# Tuning an antibody against a phage connector protein

The target was the phage gp6-like head-tail connector protein.

Target sequence: MKMNATLFAQTKRQLDITWSDSDTDKKVKQIMSSAEGIISHQLGVKNFDFSEPGMENTLYHALCLYLWNNVELKTYYENYGELIQQTRAKHEVERMENADV

Starting antibody Fv, numbered sequentially along each chain: VH: EVQLQQSGAEIVRSGASVKLSCAASGFTSNNIVIHWVKQRPEQGLEWIGWILIRDRTTAYAPKFQGKATMTADTSSNTAYLQLSRLTSEDTAVYFCNGIDLDGDSPYEEYWGQGTTLTVSS VL: DVLMTQTPLSLPVSLGDQASISCRSSQSLLSANGNNKLEWYLQKPGQSPKLLIYKASNRASGVPDRFSGSGSGTDFTLKISRVEAEDLGVYYCFQDLHDPPTFGGGTKLEIK

Backbone model:
């Protein structure tokens, strides 16, 4: 039973949050939901497990940090745009290879 | 020797509340997720929710919101499941399941022995 | 909620037989990572459930190689190549891709 507990714990660690209260946990969950939607759209994926190691995990947690600190998304894209495009291209290649089978 | 020791069987009146416990021992840290699972003979297994022992963060299945309240005592590595406004539908065996989030594998799972709850009218 | 349908509900076998248990989900369990987020549990009589198979086909630690899982998407199978007496109990499939995670209704393995 892995479920989203791992990703939640990773995200709190990335954000340096070592406490729990209703307002903090709700805000973290809202940020995680927003980041999931944004990164999934950018990478062209659905139902991705972002807790697994990889470029997708890096992009997800970086976006969570930017959202937590109210940093503009254009700054995120400036810093991570190349990694986003590389990761998207990886998923596009994998879809083409699976379609030829 | 990792163990999850659950509290003993309970018989409780309809309308009352009960608090079940799951004590973790032998884990090397308090970075433990505890899942709670309900088992009724004819309904099989149902996931209730999880709690992170270290910071007491929870998540619940929608069916159990308002019915179940999970808490934890970080100093004793003990998780608790409180069930409120008990009815005959709450008569079940309740299991806890634990995973060390700092361990080698998230598939190294430990199970408590289960606690039988009987709700009498 | 994702519905998990197991067949058969009861499976009587003789010792040494092959056994096969089916699990069907109402939604795909294949993540974009390429992992099927399906697990198999065995609950022996009077015991707690124990993990047998994770990610559809990986055996958990200490699980004998006579247990094998297969399938992808919505259709999954657990096979036991030669049933032993200690294999008796109820087998549950479980998905944790879709919130909330859900169990199948169970399959009781019985010795004739």

All structures and binding effects here were predicted by computer, not measured in a laboratory.

## 1. Light-chain A32V + D99N

Light-chain A32 rested against target V45 and F48, sharing a backbone hydrogen bond with N47, while light-chain D99 touched target M3. Next to the starting incumbent, this design was predicted to bind far worse. It yielded no reliable pose, so neither the cause nor the change responsible could be identified.

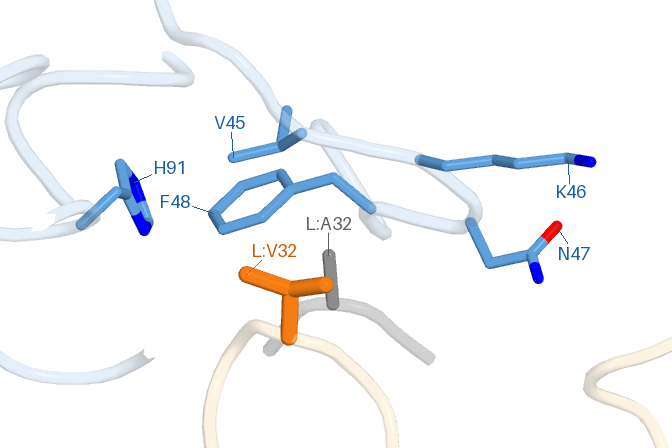
Light-chain A32V, old side chain gray and new orange, with target V45, N47 and F48 in blue. Each close-up shows one of several predicted models, with close polar atoms joined by dashes; a bond that most other predictions lack is treated as absent in the text.

## 2. Heavy-chain N31D + T57E

Heavy-chain N31 grazed target R13, while heavy-chain T57 touched target F8 and hydrogen-bonded to K12. The predicted effect on binding was unfavorable. The new carboxylates formed salt bridges with target R13 and K29, but heavy-chain E57 lost the K12 bond and approached target D25. That repulsion, along with heavy-chain W50 losing target N4 and F8 contacts, may have outweighed the gains.

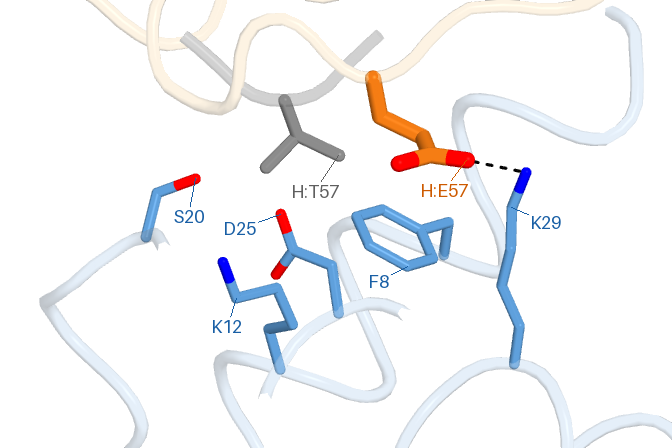
Heavy-chain T57E with target F8, K12, D25 and K29.

## 3. Heavy-chain D104P + light-chain K37R

Heavy-chain D104 had no stable target contact; light-chain K37 paired with target D49 but sat near the positive K2. The changes made a tighter predicted binder, which became the incumbent. Light-chain R37 kept the salt bridge without that close like charge, and heavy-chain W47 reached target M3. Reduced repulsion may have helped, as might loop stiffening by heavy-chain P104, which made no lasting contact.

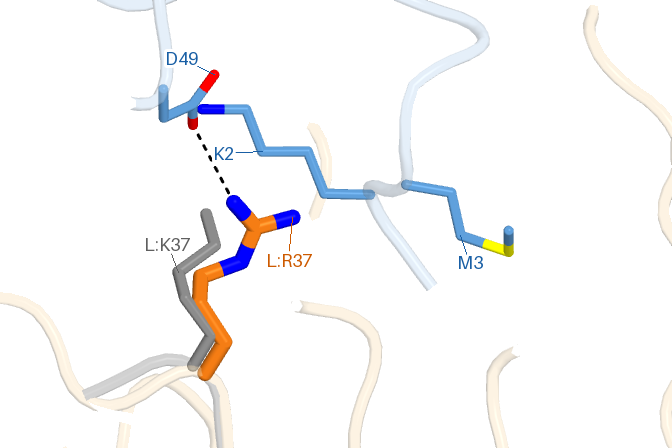
Light-chain K37R with target K2, M3 and D49.

## 4. Heavy-chain I99L + P106V

Heavy-chain I99 brushed target M1, and heavy-chain P106 leaned on target K2. The changes left predicted affinity about the same, and the incumbent stayed. Both hydrophobic replacements reproduced the old contacts, probably explaining the tie, although heavy-chain L101 also reached target T6.

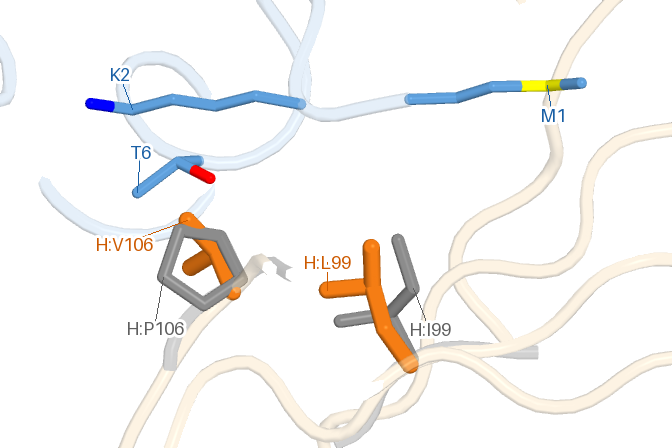
Heavy-chain I99L + P106V with target M1, K2 and T6.

## 5. Light-chain A32G

Light-chain A32 still lay against target V45 and F48, its backbone bonded to N47. Compared with the incumbent, the glycine variant was predicted to bind better and replaced it. Glycine gave up the packing but made backbone hydrogen bonds to both target K46 and N47. Losing the methyl group probably let the two backbones fit together more closely.

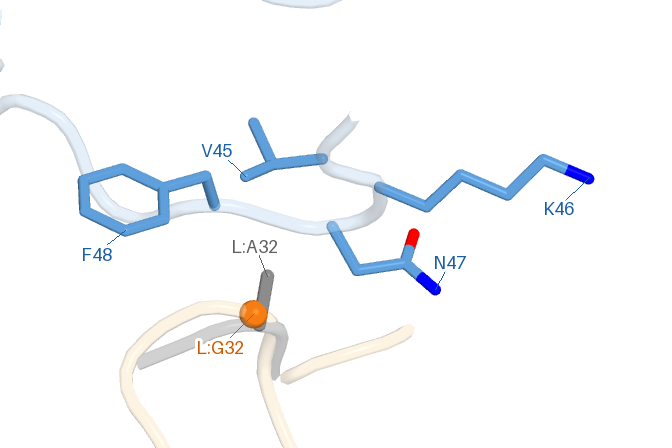
Light-chain A32G with target V45, K46, N47 and F48.

## 6. Heavy-chain D102Q + light-chain E39I

Heavy-chain D102 formed a salt bridge with target R13, and light-chain E39 hydrogen-bonded to target M1's backbone. The computed effect was roughly neutral, and neither change was kept. Both interactions vanished, as did some heavy-chain contacts with target M1 and M3. The contacts did not explain why this cost so little.

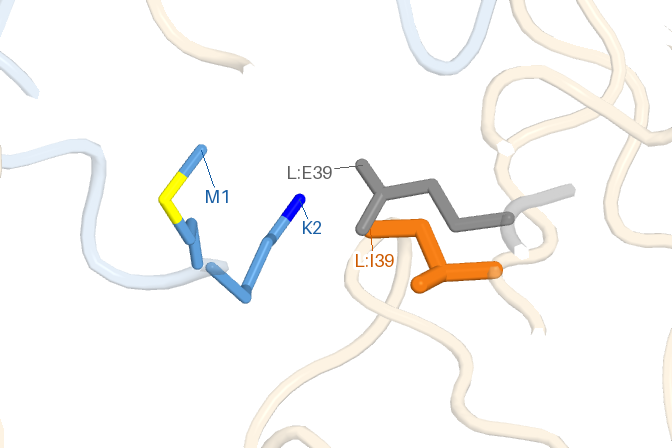
Light-chain E39I with target M1 and K2.

## 7. Heavy-chain W50H + light-chain L97Y

Heavy-chain W50 spanned target M3, N4, A5 and F8 and hydrogen-bonded to N4; light-chain L97 touched target N47. The changes made a looser predicted binder. Heavy-chain H50 retained only target A5, while light-chain Y97 touched target M3 and bonded to N47's backbone. The smaller histidine ring plausibly surrendered too much surface, though backbone bonds to target K29 and K46 also disappeared.

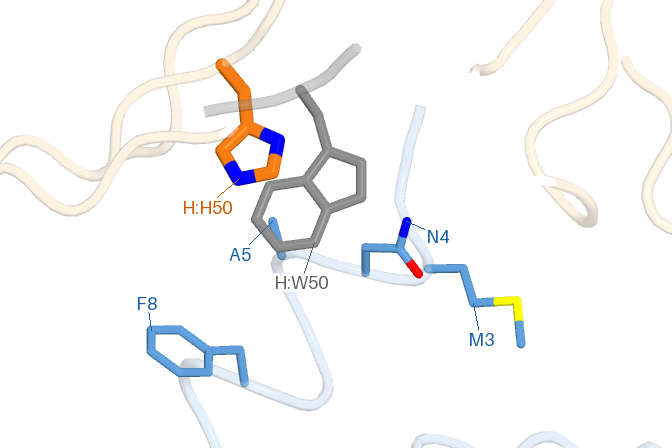
Heavy-chain W50H with target M3, N4, A5 and F8.

## 8. Light-chain K55F

Light-chain K55 formed a salt bridge with target E52. The change left modelled affinity essentially as it was and was not adopted. Phenylalanine only skimmed E52, suggesting the bridge had contributed little, as often happens when water competes for the charges.

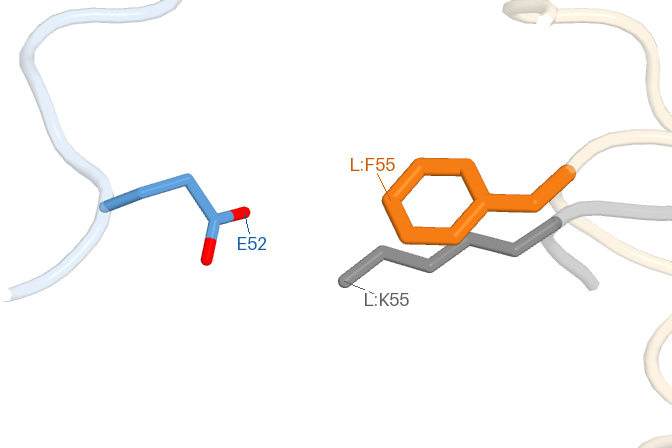
Light-chain K55F with target E52.

## 9. Light-chain R37Y + P101L

Light-chain R37 paired with target D49, and light-chain P101 pressed against target M3. Beside the incumbent, this design was predicted to bind far worse. Tyrosine touched and hydrogen-bonded to D49 but offered no charge. Leucine merely grazed target K2, and M3 also lost heavy-chain H35, W47 and W50. The missing salt bridge, the disrupted methionine pocket or both could have been responsible.

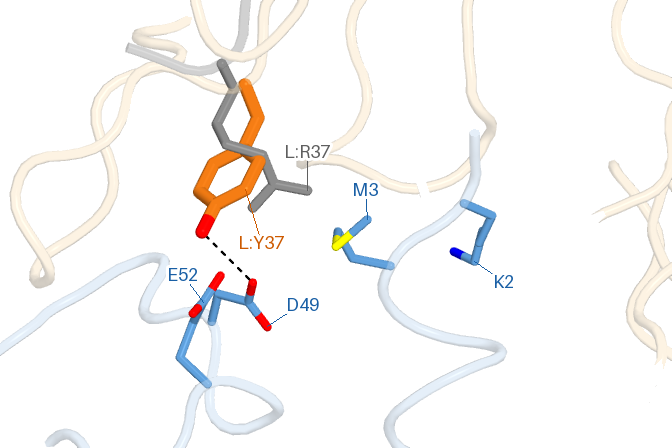
Light-chain R37Y with target K2, M3, D49 and E52.

## 10. Heavy-chain N31Y + light-chain N33K

Heavy-chain N31 lightly touched target A9 and R13; light-chain N33 lay against target F48 and D49, bonding to the latter's backbone. The predicted effect was strongly unfavorable. Tyrosine bonded to target A9's backbone and leaned on R13, while lysine kept target F48 but left D49 for E52 and P53's backbone. Losing the D49 bond, plus one between heavy-chain T58 and target K29, may have cost more than these additions returned.

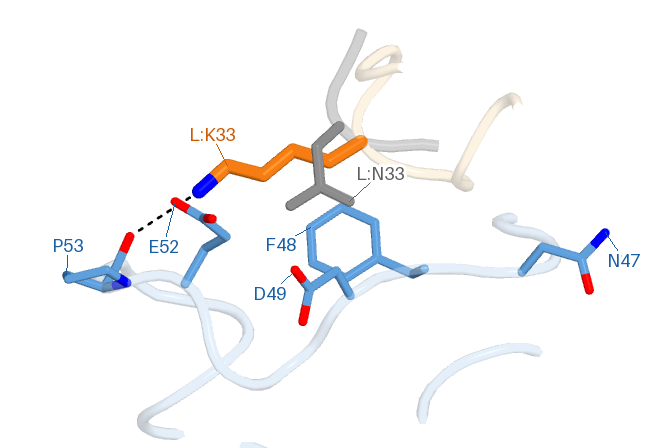
Light-chain N33K with target F48, D49, E52 and P53.

## 11. Heavy-chain V33A + R56G

Heavy-chain V33 sat against target A5, while heavy-chain R56 had no consistent partner. The pair made a tighter predicted binder and was carried forward. Alanine only brushed target A5, glycine grazed target S20, and heavy-chain D55 gained contact with target W19. Smaller residues may have let the loops settle, but neither change was tested alone.

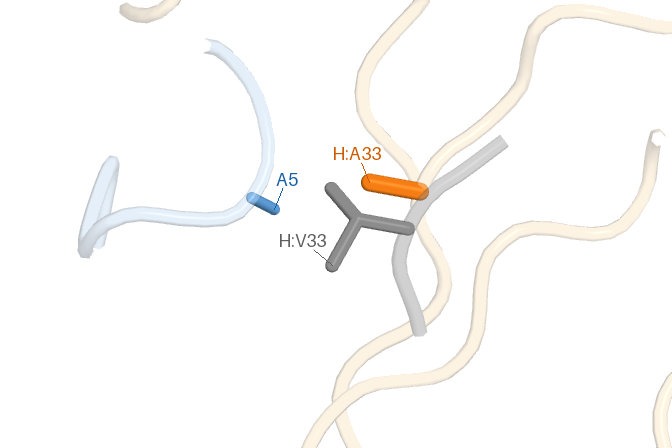
Heavy-chain V33A with target A5.

## 12. Light-chain G32R

Light-chain G32 held backbone bonds to target K46 and N47. The change greatly weakened predicted affinity. Arginine touched target V45 and F48, bonded to H91's backbone and paired with E94, but lost the K46 bond and approached the positive R95. The close backbone fit apparently mattered more than extra contacts, and repulsion may have added to the cost.

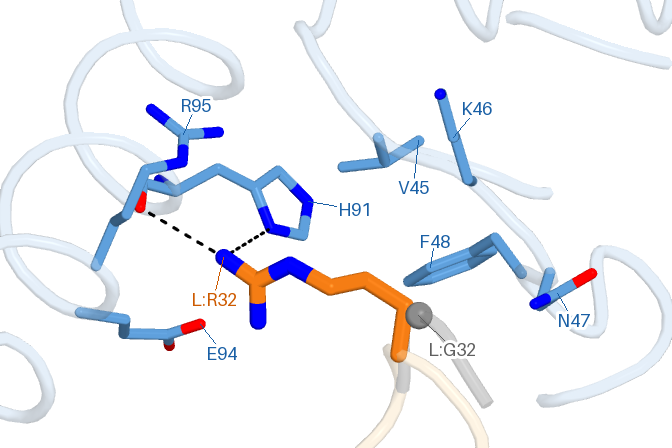
Light-chain G32R with target K46, N47, H91, E94 and R95.

## 13. Heavy-chain N97D

Heavy-chain N97 rested against target M1. The aspartate variant was predicted to bind about as well as the incumbent, which stayed. Aspartate made no steady contact, and heavy-chain H35 lost target M1 and M3. New bonds from heavy-chain W50 and light-chain D99 to M3's backbone may have compensated.

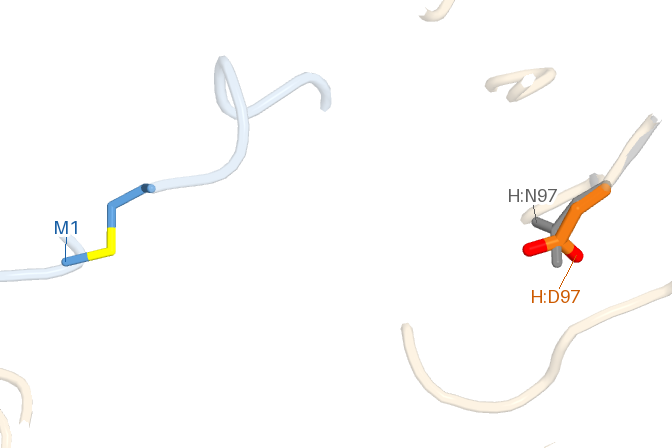
Heavy-chain N97D with target M1.

## 14. Heavy-chain N97Y + light-chain S31L

Heavy-chain N97 touched target M1, and light-chain S31 skimmed target K46 and N47. The computed effect on binding was very unfavorable. Tyrosine found no stable partner, leucine met target N47, and heavy-chain H35 again lost its contacts. Design 13 had tolerated similar losses, so added bulk at either position was a likelier cause.

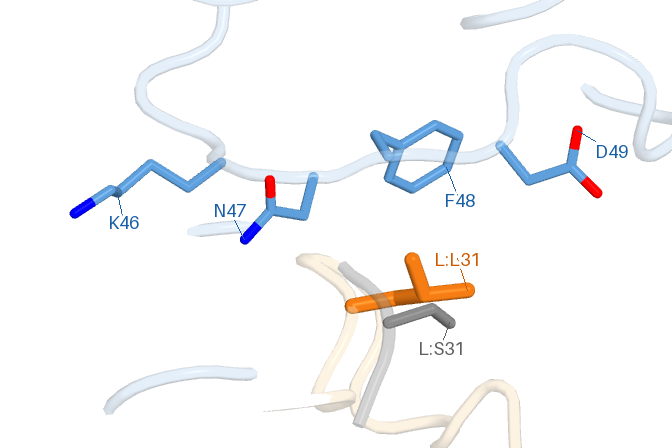
Light-chain S31L with target K46, N47, F48 and D49.

## 15. Light-chain S31T + R37E

Light-chain S31 grazed target K46 and N47, while light-chain R37 paired with target D49. Relative to the incumbent, these changes made a looser predicted binder. Threonine behaved much like serine, but glutamate put a negative charge beside D49. Turning attraction into repulsion was the likeliest explanation, though the changes were not separated.

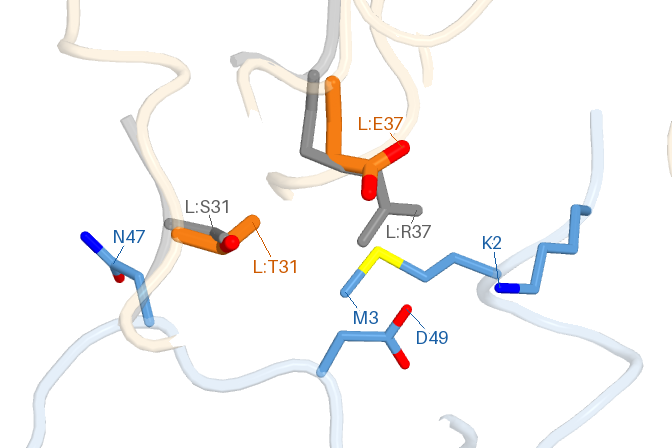
Light-chain S31T + R37E with target K2, M3, N47 and D49.

## What this target wants

Design 11 finished best, with predicted binding far better than the start. It carried heavy-chain V33A + R56G + D104P and light-chain A32G + K37R.

Final sequence: VH: EVQLQQSGAEIVRSGASVKLSCAASGFTSNNIAIHWVKQRPEQGLEWIGWILIRDGTTAYAPKFQGKATMTADTSSNTAYLQLSRLTSEDTAVYFCNGIDLDGPSPYEEYWGQGTTLTVSS VL: DVLMTQTPLSLPVSLGDQASISCRSSQSLLSGNGNNRLEWYLQKPGQSPKLLIYKASNRASGVPDRFSGSGSGTDFTLKISRVEAEDLGVYYCFQDLHDPPTFGGGTKLEIK

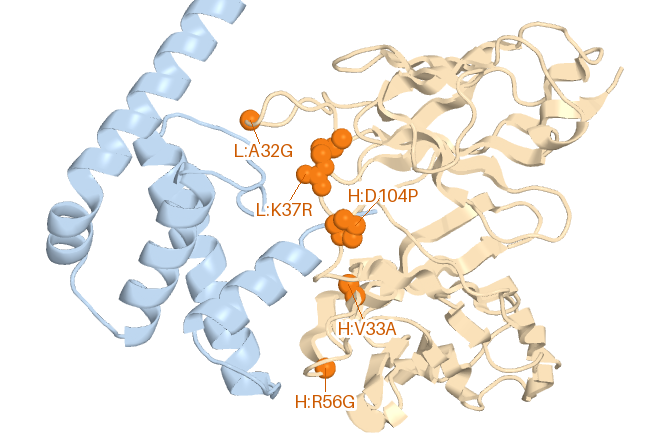
The final complex, target pale blue and antibody pale orange, with changed side chains as orange spheres.

Along the target's K46 to D49 loop, the predictions favored glycine at light-chain 32 for backbone pairing, the clearest lesson because single changes tested it. Paired changes also pointed to asparagine at light-chain 33 and arginine at light-chain 37, holding target D49's backbone and charge respectively.

Near the target's N-terminus, they favored a broad tryptophan ring at heavy-chain 50, covering target N4, A5 and F8, and a compact proline at light-chain 101 against target M3. Small residues at heavy-chain 33 and 56 were favored together, and proline at heavy-chain 104 alongside light-chain R37. The salt bridges to target R13 and E52 appeared dispensable.

The predictions argued against bulk at light-chain 32 and, less certainly, at light-chain 31 or heavy-chain 97, and against acidic side chains beside target D25 or D49. Extra salt bridges did not rescue designs that gave up hydrogen bonds and brought like charges together.